# Mutating a minibinder against a cytidyltransferase-like domain-containing protein

Target sequence: MKKVVWENKSNGQLCVTIPKGSGIKAGDIVGIEKEKIRTIVYSFIVGDLFHYGHLRILEKANEIGDYHICGVLTDKAVLEYKDIPITSFEERKAIISNLRCVDMTMAQTSKDPTENLKKIHEQFPKAKIILIHGDNWKKIIGEKFIKKIKGKTIKLPYYSRLSDNKIINEIKVRTI

Starting minibinder: SELEEALDFLQKTYGERVIKKYGLSEKEFKLHALNKIYQIAKFLGNEDLVKAAKKKQKEVEAS

The predicted pose of the binder on its target:
């Protein structure tokens, strides 16, 4: 049974509610344990001119683990990809940090996620780390470190409405 | 045109800051902004805007 701890504001006590239908009765002894993060999913993104395609990848990443950390590339890291961000790092991080499908953001200062993956592993040494990549890359950056710590790398498909638009055009041709 | 409206928005909203920060010419910013519009148009499945952005990129590159 999982319950949210709440505070009684009148006395500062930390409380949990046990429903009558739980099978737990007054006088029972129960153990209370804070839920552990078992699987951390790490994704990373530029998030420049954010749209639904960005959101869909982050939503899919969130479904894979218990805790979703998203690396937001700094302007310097974006330049390593030979790209120029139009929106600022602060704007991009603010958008990503407010997504319900992202539990925590980290600045990623390089195109290589390895430094951030090391920090996550040091902070959560018992958690399994799953690295997320888009499927439009031939080589997965950071996979060597993930293998070293017995983590996993998952490629997620790039979302494009061009496939949907092709279906719509096919329907129009048949109807006319 | 939808392309000219999108390009004007990016120039007015971000152009001065991005040009100054990265030492761009106005031509370089315009080409970069057109590439961003092209990528968004592809995501949206807007084939007319994809074609327009690509055509405009070639025109700007030739000038």
């Amino acid at each position: 049974m999982k319950k949210v701890v709440w505070e009684n504001k009148s006395n500062g006590q930390l409380c949990v509610t046990i429903p009558k239908g739980s099978g737990i009765k007054a006088g029972d002894i129960v153990g209370i344990e804070k839920e552990k993060i078992r699987t951390i999913v790490y994704s990373f993104i530029v998030g420049d001119l954010f749209h639904y395609g960005h959101l869909r990848i982050l939503e899919k990443a969130n479904e894979i683990g218990d805790y979703h950390i998203c690396g937001v590339l700094t302007d310097k890291a974006v330049l390593e990809y030979k790209d120029i961000p139009i929106t600022s790092f602060e704007e991009r991080k603010a958008i990503i940090s407010n997504l319900r499908c992202v539990d925590m953001t980290m600045a990623q200062t390089s195109k290589d996620p390895t430094e951030n993956l090391k920090k996550i592993h040091e902070q959560f040494p018992k958690a399994k780390i799953i690295l997320i990549h888009g499927d439009n890359w031939k080589k997965i950056i950071g996979e060597k470190f993930i293998k070293k710590i017995k983590g996993k790398t998952i490629k997620l498909p790039y979302y494009s409405r061009l496939s949907d638009n092709k279906i719509i055009n096919e329907i129009k041709v048949r109807t006319i | 045109s939808e392309l000219e409206e999108a390009l004007d928005f990016l120039q007015k909203t971000y152009g001065e800051r991005v040009i100054k920060k990265y030492g761009l010419s106005e031509k370089e910013f315009k080409l970069h902004a057109l590439n961003k519009i092209y990528q968004i148009a592809k995501f949206l499945g807007n084939e007319d805007l994809v074609k327009a952005a690509k055509k405009k990129q070639k025109e700007v590159e030739a000038s």

All structures and changes in binding described here are computed predictions, not measurements.

## 1. Y22R/F43L

Binder Y22 rests against target L79, I84 and P85, while binder F43 covers target H51, Y52, G53 and Y159. The mutant scores far below its parent, the starting design, and is discarded. No reliable complex emerges; lost aromatic packing at either site could be responsible.

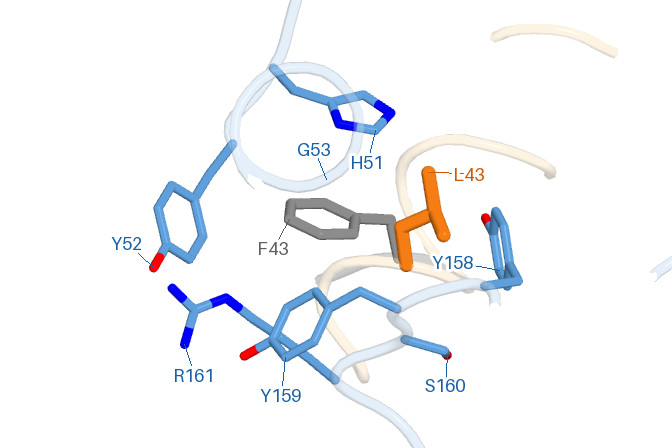
F43L is overlaid on the parent's pose near target H51, Y52 and Y159, with the old side chain gray, the new orange and the target blue. In every panel, a dashed line is a polar contact in that particular model; the discussion ignores those that don't recur across predictions.

## 2. Y22F

Binder Y22, on helix 1 beside target L79, I84 and P85, loses its hydroxyl. This is predicted to be helpful, and the mutant becomes the parent. F22 keeps those contacts and adds target D75, suggesting that a plain ring suffices on this largely nonpolar patch.

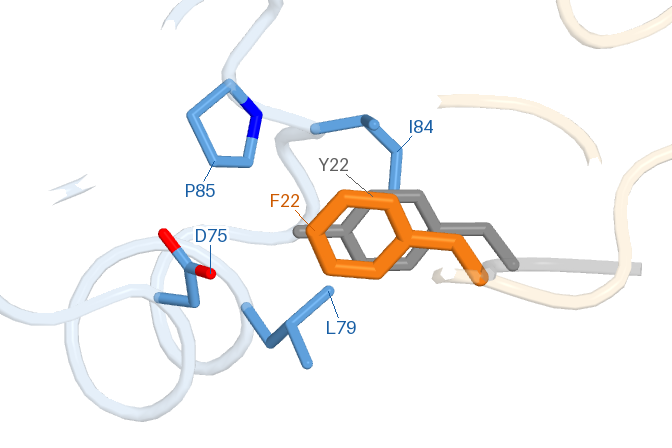
Y22F is shown with target D75, L79, I84 and P85.

## 3. H32I/L44W

On binder helix 2, H32 touches target D83 and I84, and L44 grazes target R161. The pair brings a predicted gain and is carried forward. The binder shifts, setting I32 against target I84 and I86, and W44 against target Y52. Either hydrophobic contact could account for the gain.

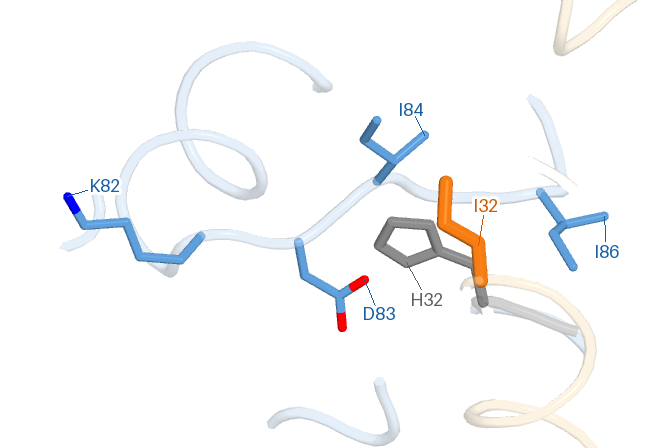
H32I is shown with target D83, I84 and I86.

## 4. F43M

In the current parent, F43 contacts target H51, Y52, G53 and R161. Methionine is predicted to boost binding and joins the parent. M43 keeps the first three contacts, reaches target Y159 and forms a backbone-to-backbone hydrogen bond with R161. Its flexibility may let the helix settle, since the pose shifts and binder K42 gains a salt bridge to target D164.

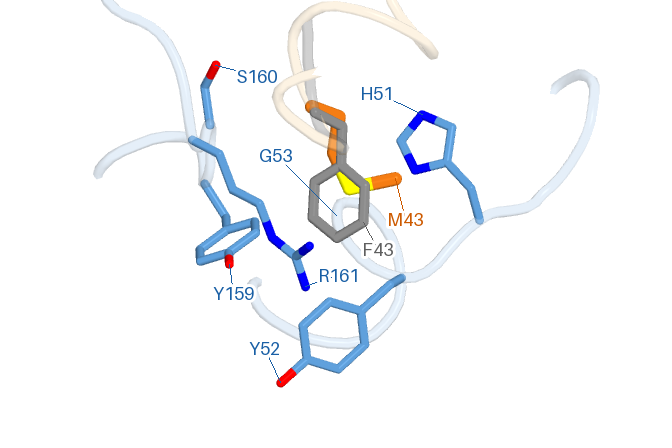
F43M appears near target H51, Y52 and Y159, with the old binder overlaid on the new pose.

## 5. K36Y

Binder K36 forms salt bridges with target D48 and D83 and lies against L49 and I86. Tyrosine is expected to hurt greatly, so K36 stays. The mutant cannot be placed with confidence. A neutral ring presumably cannot replace lysine's combination of slender hydrocarbon stem and positive tip.

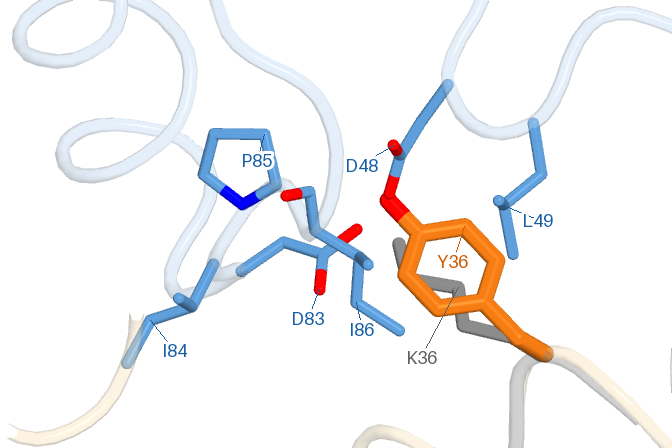
K36Y is overlaid on the parent's pose near target D48 and D83.

## 6. G45N

G45, in a binder loop, brushes target R161 and L162. The mutant scores below the parent and is set aside. N45 only skims R161, and the binder shifts, breaking its salt bridge to target D164. Glycine may permit a turn that positions its neighbors.

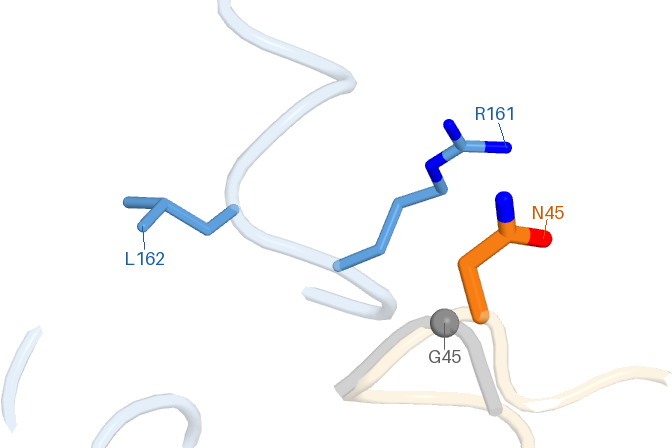
G45N is shown with target R161 and L162.

## 7. L31A/W44A

Binder L31 has no persistent target contact, whereas W44 leans on target Y52 and R161. The predicted loss is large, and neither mutation is kept. The pose moves and neither alanine engages the target. Losing the indole is a likely cause, though L31 may support the binder's fold.

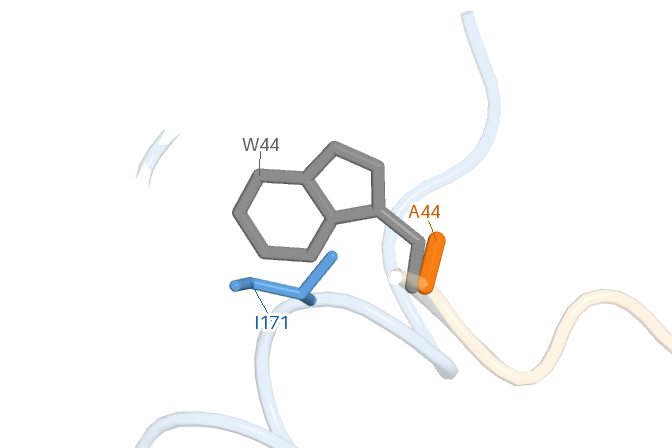
W44A appears with target I171, with the old binder overlaid on the new pose.

## 8. K21E

Binder K21 makes a salt bridge with target D75. Reversing its charge is predicted to diminish binding, and lysine remains. E21 puts a carboxylate near D75, probably turning attraction into repulsion. Binder R17 also loses its bridge to target E91.

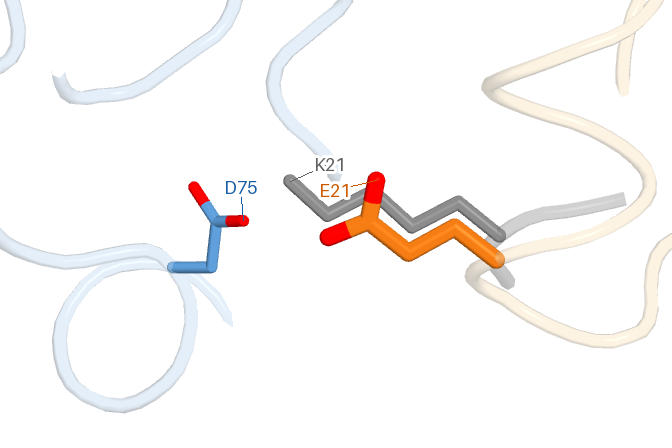
K21E is shown with target D75.

## 9. A33I

Binder A33 just reaches target I86. Enlarging it is predicted to be harmful, leaving the parent unchanged. I33 does pack against I86, but binder I32 loses its own contact there, so the added bulk seems to displace a neighbor.

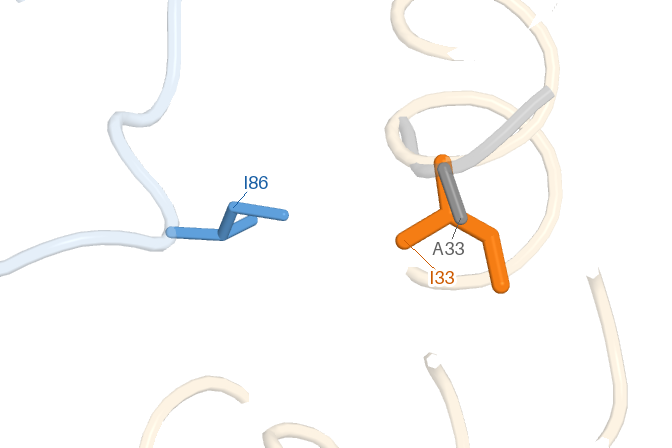
A33I is shown with target I86.

## 10. W44A/V50A

Binder W44 meets target Y52 and R161, and V50, on binder helix 3, meets target I167. This mutant scores far below the parent and is dropped. It has no dependable binding pose. Trimming both side chains probably removes too much hydrophobic surface, though their shares cannot be separated.

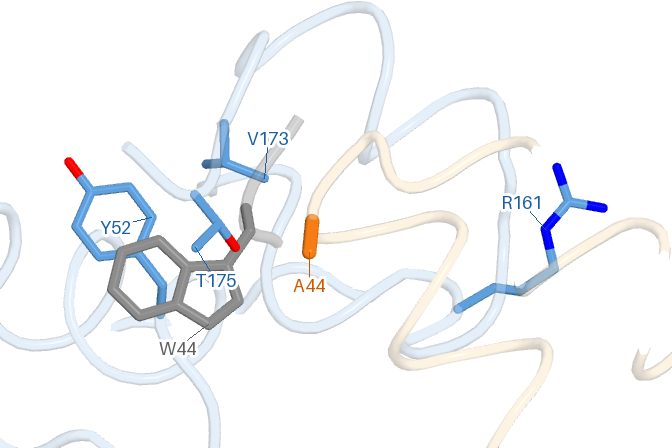
W44A is shown with target Y52, R161, V173 and T175.

## 11. M43I/E47D

Binder M43 nestles among target H51, Y52, G53 and Y159; binder E47 touches target L162 near the like-charged E170. Together the mutations are expected to hurt, and neither is adopted. I43 packs only against target H51 and S160, while D47 scarcely reaches L162. Branching at 43, shortening at 47 or both may loosen the fit.

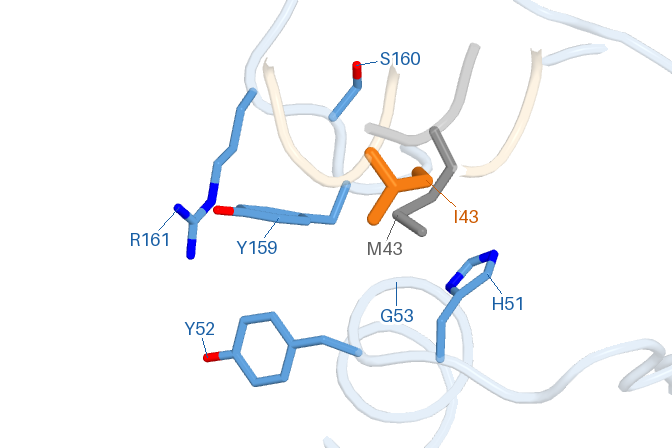
M43I is shown with target H51, Y52, G53, Y159 and S160.

## 12. F22Y

Binder F22, against target D75, L79, I84 and P85, regains its hydroxyl. The reversal is predicted to be harmless but no improvement, so F22 stays. Y22 keeps all those contacts except D75. Phenylalanine's earlier advantage apparently depends on the rest of the interface.

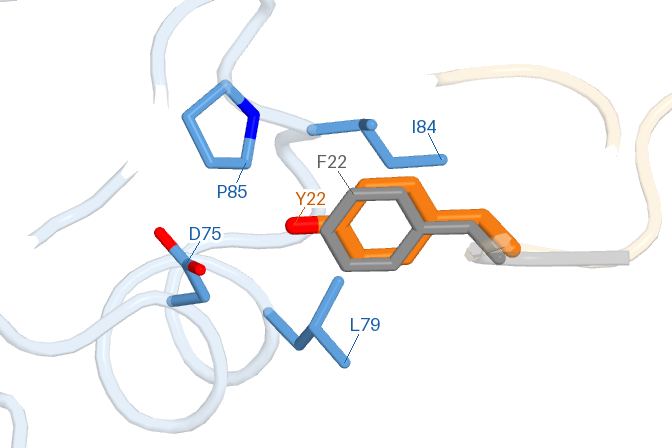
F22Y is shown with target D75, L79, I84 and P85.

## 13. W44S

Serine replaces binder W44, which lies against target Y52 and R161. A large predicted loss rules it out. S44 finds no lasting partner, the binder shifts, and its M43 leaves target Y52 and G53. This single mutation suggests that tryptophan also steadies the neighboring packing.

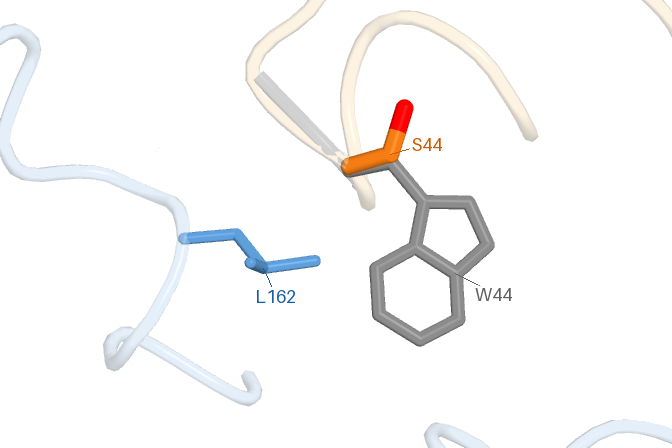
W44S appears with target L162, with the old binder overlaid on the new pose.

## 14. I32W

Binder I32 sits against target I84 and I86. Tryptophan is predicted to be very harmful here and is rejected. No trustworthy pose is available to explain this, but the indole may be too large for the space.

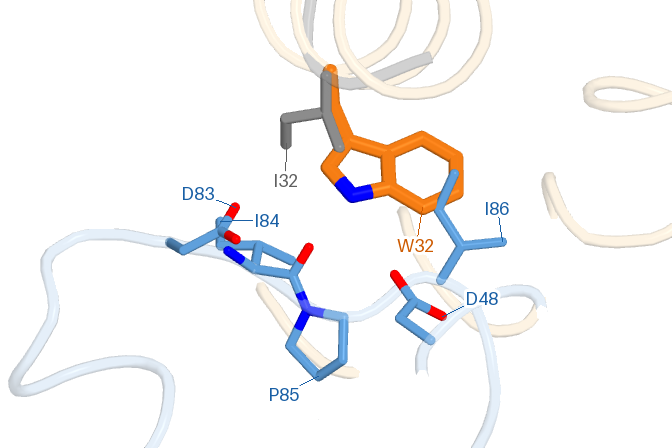
I32W is overlaid on the parent's pose near target D83, I84 and I86.

## 15. W44Q/E47D

Binder W44 contacts target Y52 and R161, and binder E47 contacts target L162. The parent scores above this mutant and is retained. Q44 holds no stable contact and D47 only grazes L162. Reduced packing at either position could explain the result.

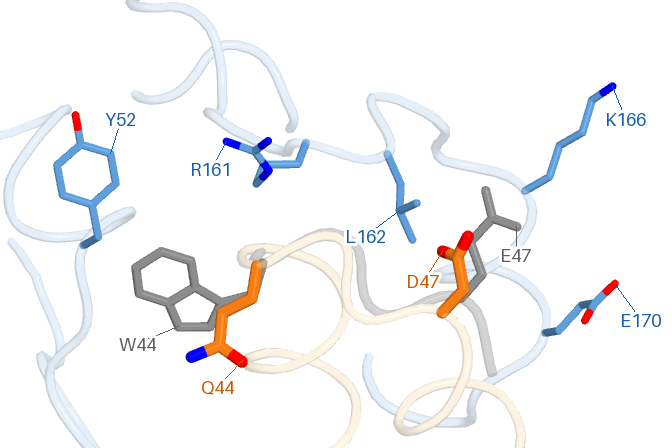
W44Q/E47D is shown with target Y52, R161, L162 and E170.

## 16. V50I

Binder V50, which touches target I167, grows by one carbon. The change is predicted to diminish binding, so valine stays. I50 loses that contact, and as the pose shifts, binder K42 gives up its bonds to target S160 and D164. Even this small enlargement may disturb how helix 3 sits.

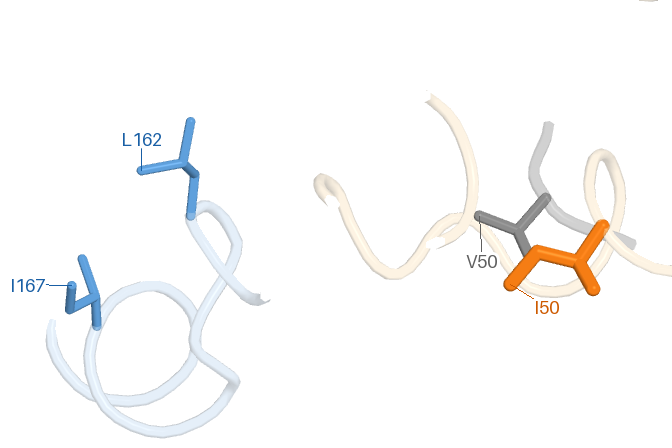
V50I is shown with target L162 and I167.

## 17. Y14R

Y14, on binder helix 1, covers target L49, I86 and T87. Arginine is expected to hurt badly and is not kept. The bound arrangement becomes uncertain, plausibly because a charged group is a poor substitute for a ring on this mostly hydrophobic surface.

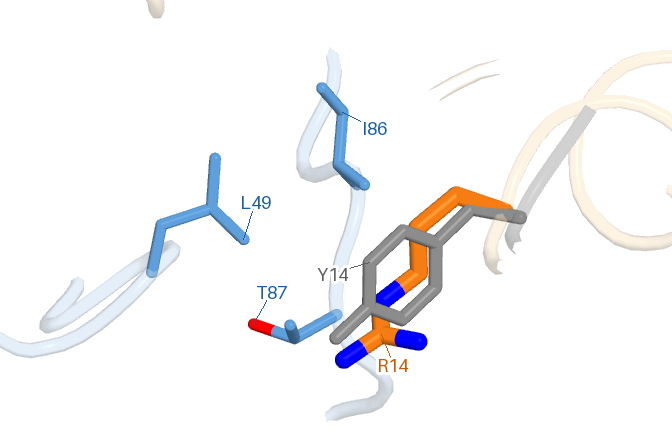
Y14R is overlaid on the parent's pose near target L49, I86 and T87.

## 18. K42G/V50A

Binder K42 bridges to target D164 and lies along L162 and I167, the latter also touched by binder V50. The outcome is a predicted loss, and the parent stands. G42 still makes backbone hydrogen bonds but has no side chain for the bridge or packing, while A50 merely brushes target L162. Either truncation may contribute.

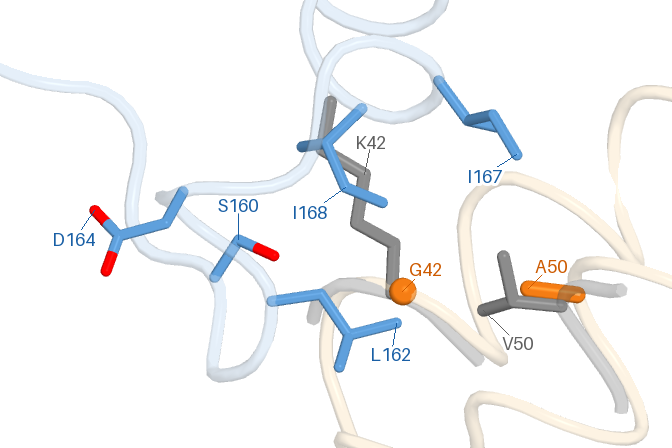
K42G/V50A is shown with target S160, L162, D164 and I167.

## 19. W44Y

Binder W44 packs against target Y52 and R161 and hydrogen-bonds to R161 through its backbone. The tyrosine mutant scores below the parent, so W44 remains. Y44 hydrogen-bonds to the backbone of target Y52, but the pose shifts and bonds to target S160, R161 and D164 disappear. The smaller ring seems only a partial substitute.

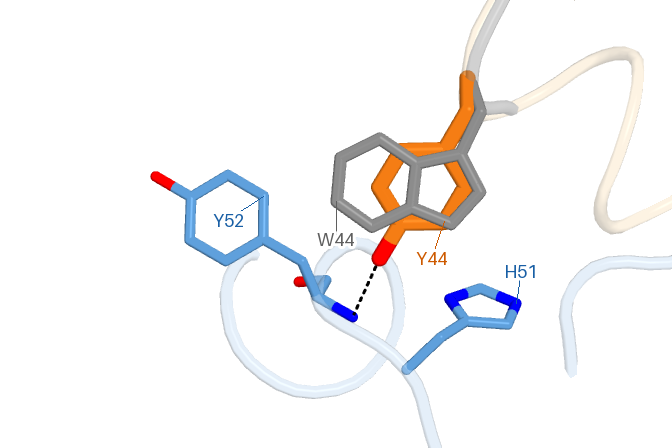
W44Y appears near target H51 and Y52, with the old binder overlaid on the new pose.

## The final design and what the target wants

The best design carries Y22F/H32I/F43M/L44W and scores far above the start, with a confidently predicted interface.

Final sequence: SELEEALDFLQKTYGERVIKKFGLSEKEFKLIALNKIYQIAKMWGNEDLVKAAKKKQKEVEAS

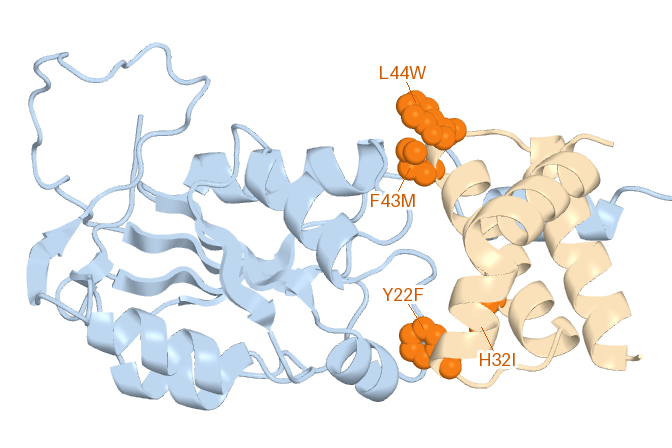
The final complex shows the target in pale blue and the binder in pale orange, with the Y22F/H32I/F43M/L44W side chains as orange spheres.

The predictions favor hydrophobic cover for target L49, L79 and I84 to I86. The binder supplies it with Y14, phenylalanine or tyrosine at 22, and a medium-sized side chain such as isoleucine at 32. Around target Y52 and R161, they favor flexible methionine at binder position 43 and tryptophan at 44, followed by glycine, with valine at 50 facing target I167.

Positive charges complete the modelled interface: binder K36 pairs with target D48 and D83, and binder K21 with target D75. Binder K42 pairs with target D164, though it is never mutated alone. The predictions disfavor losing these charges, putting arginine at binder position 14, shrinking 44, or adding bulk at 32, 33, 45 or 50.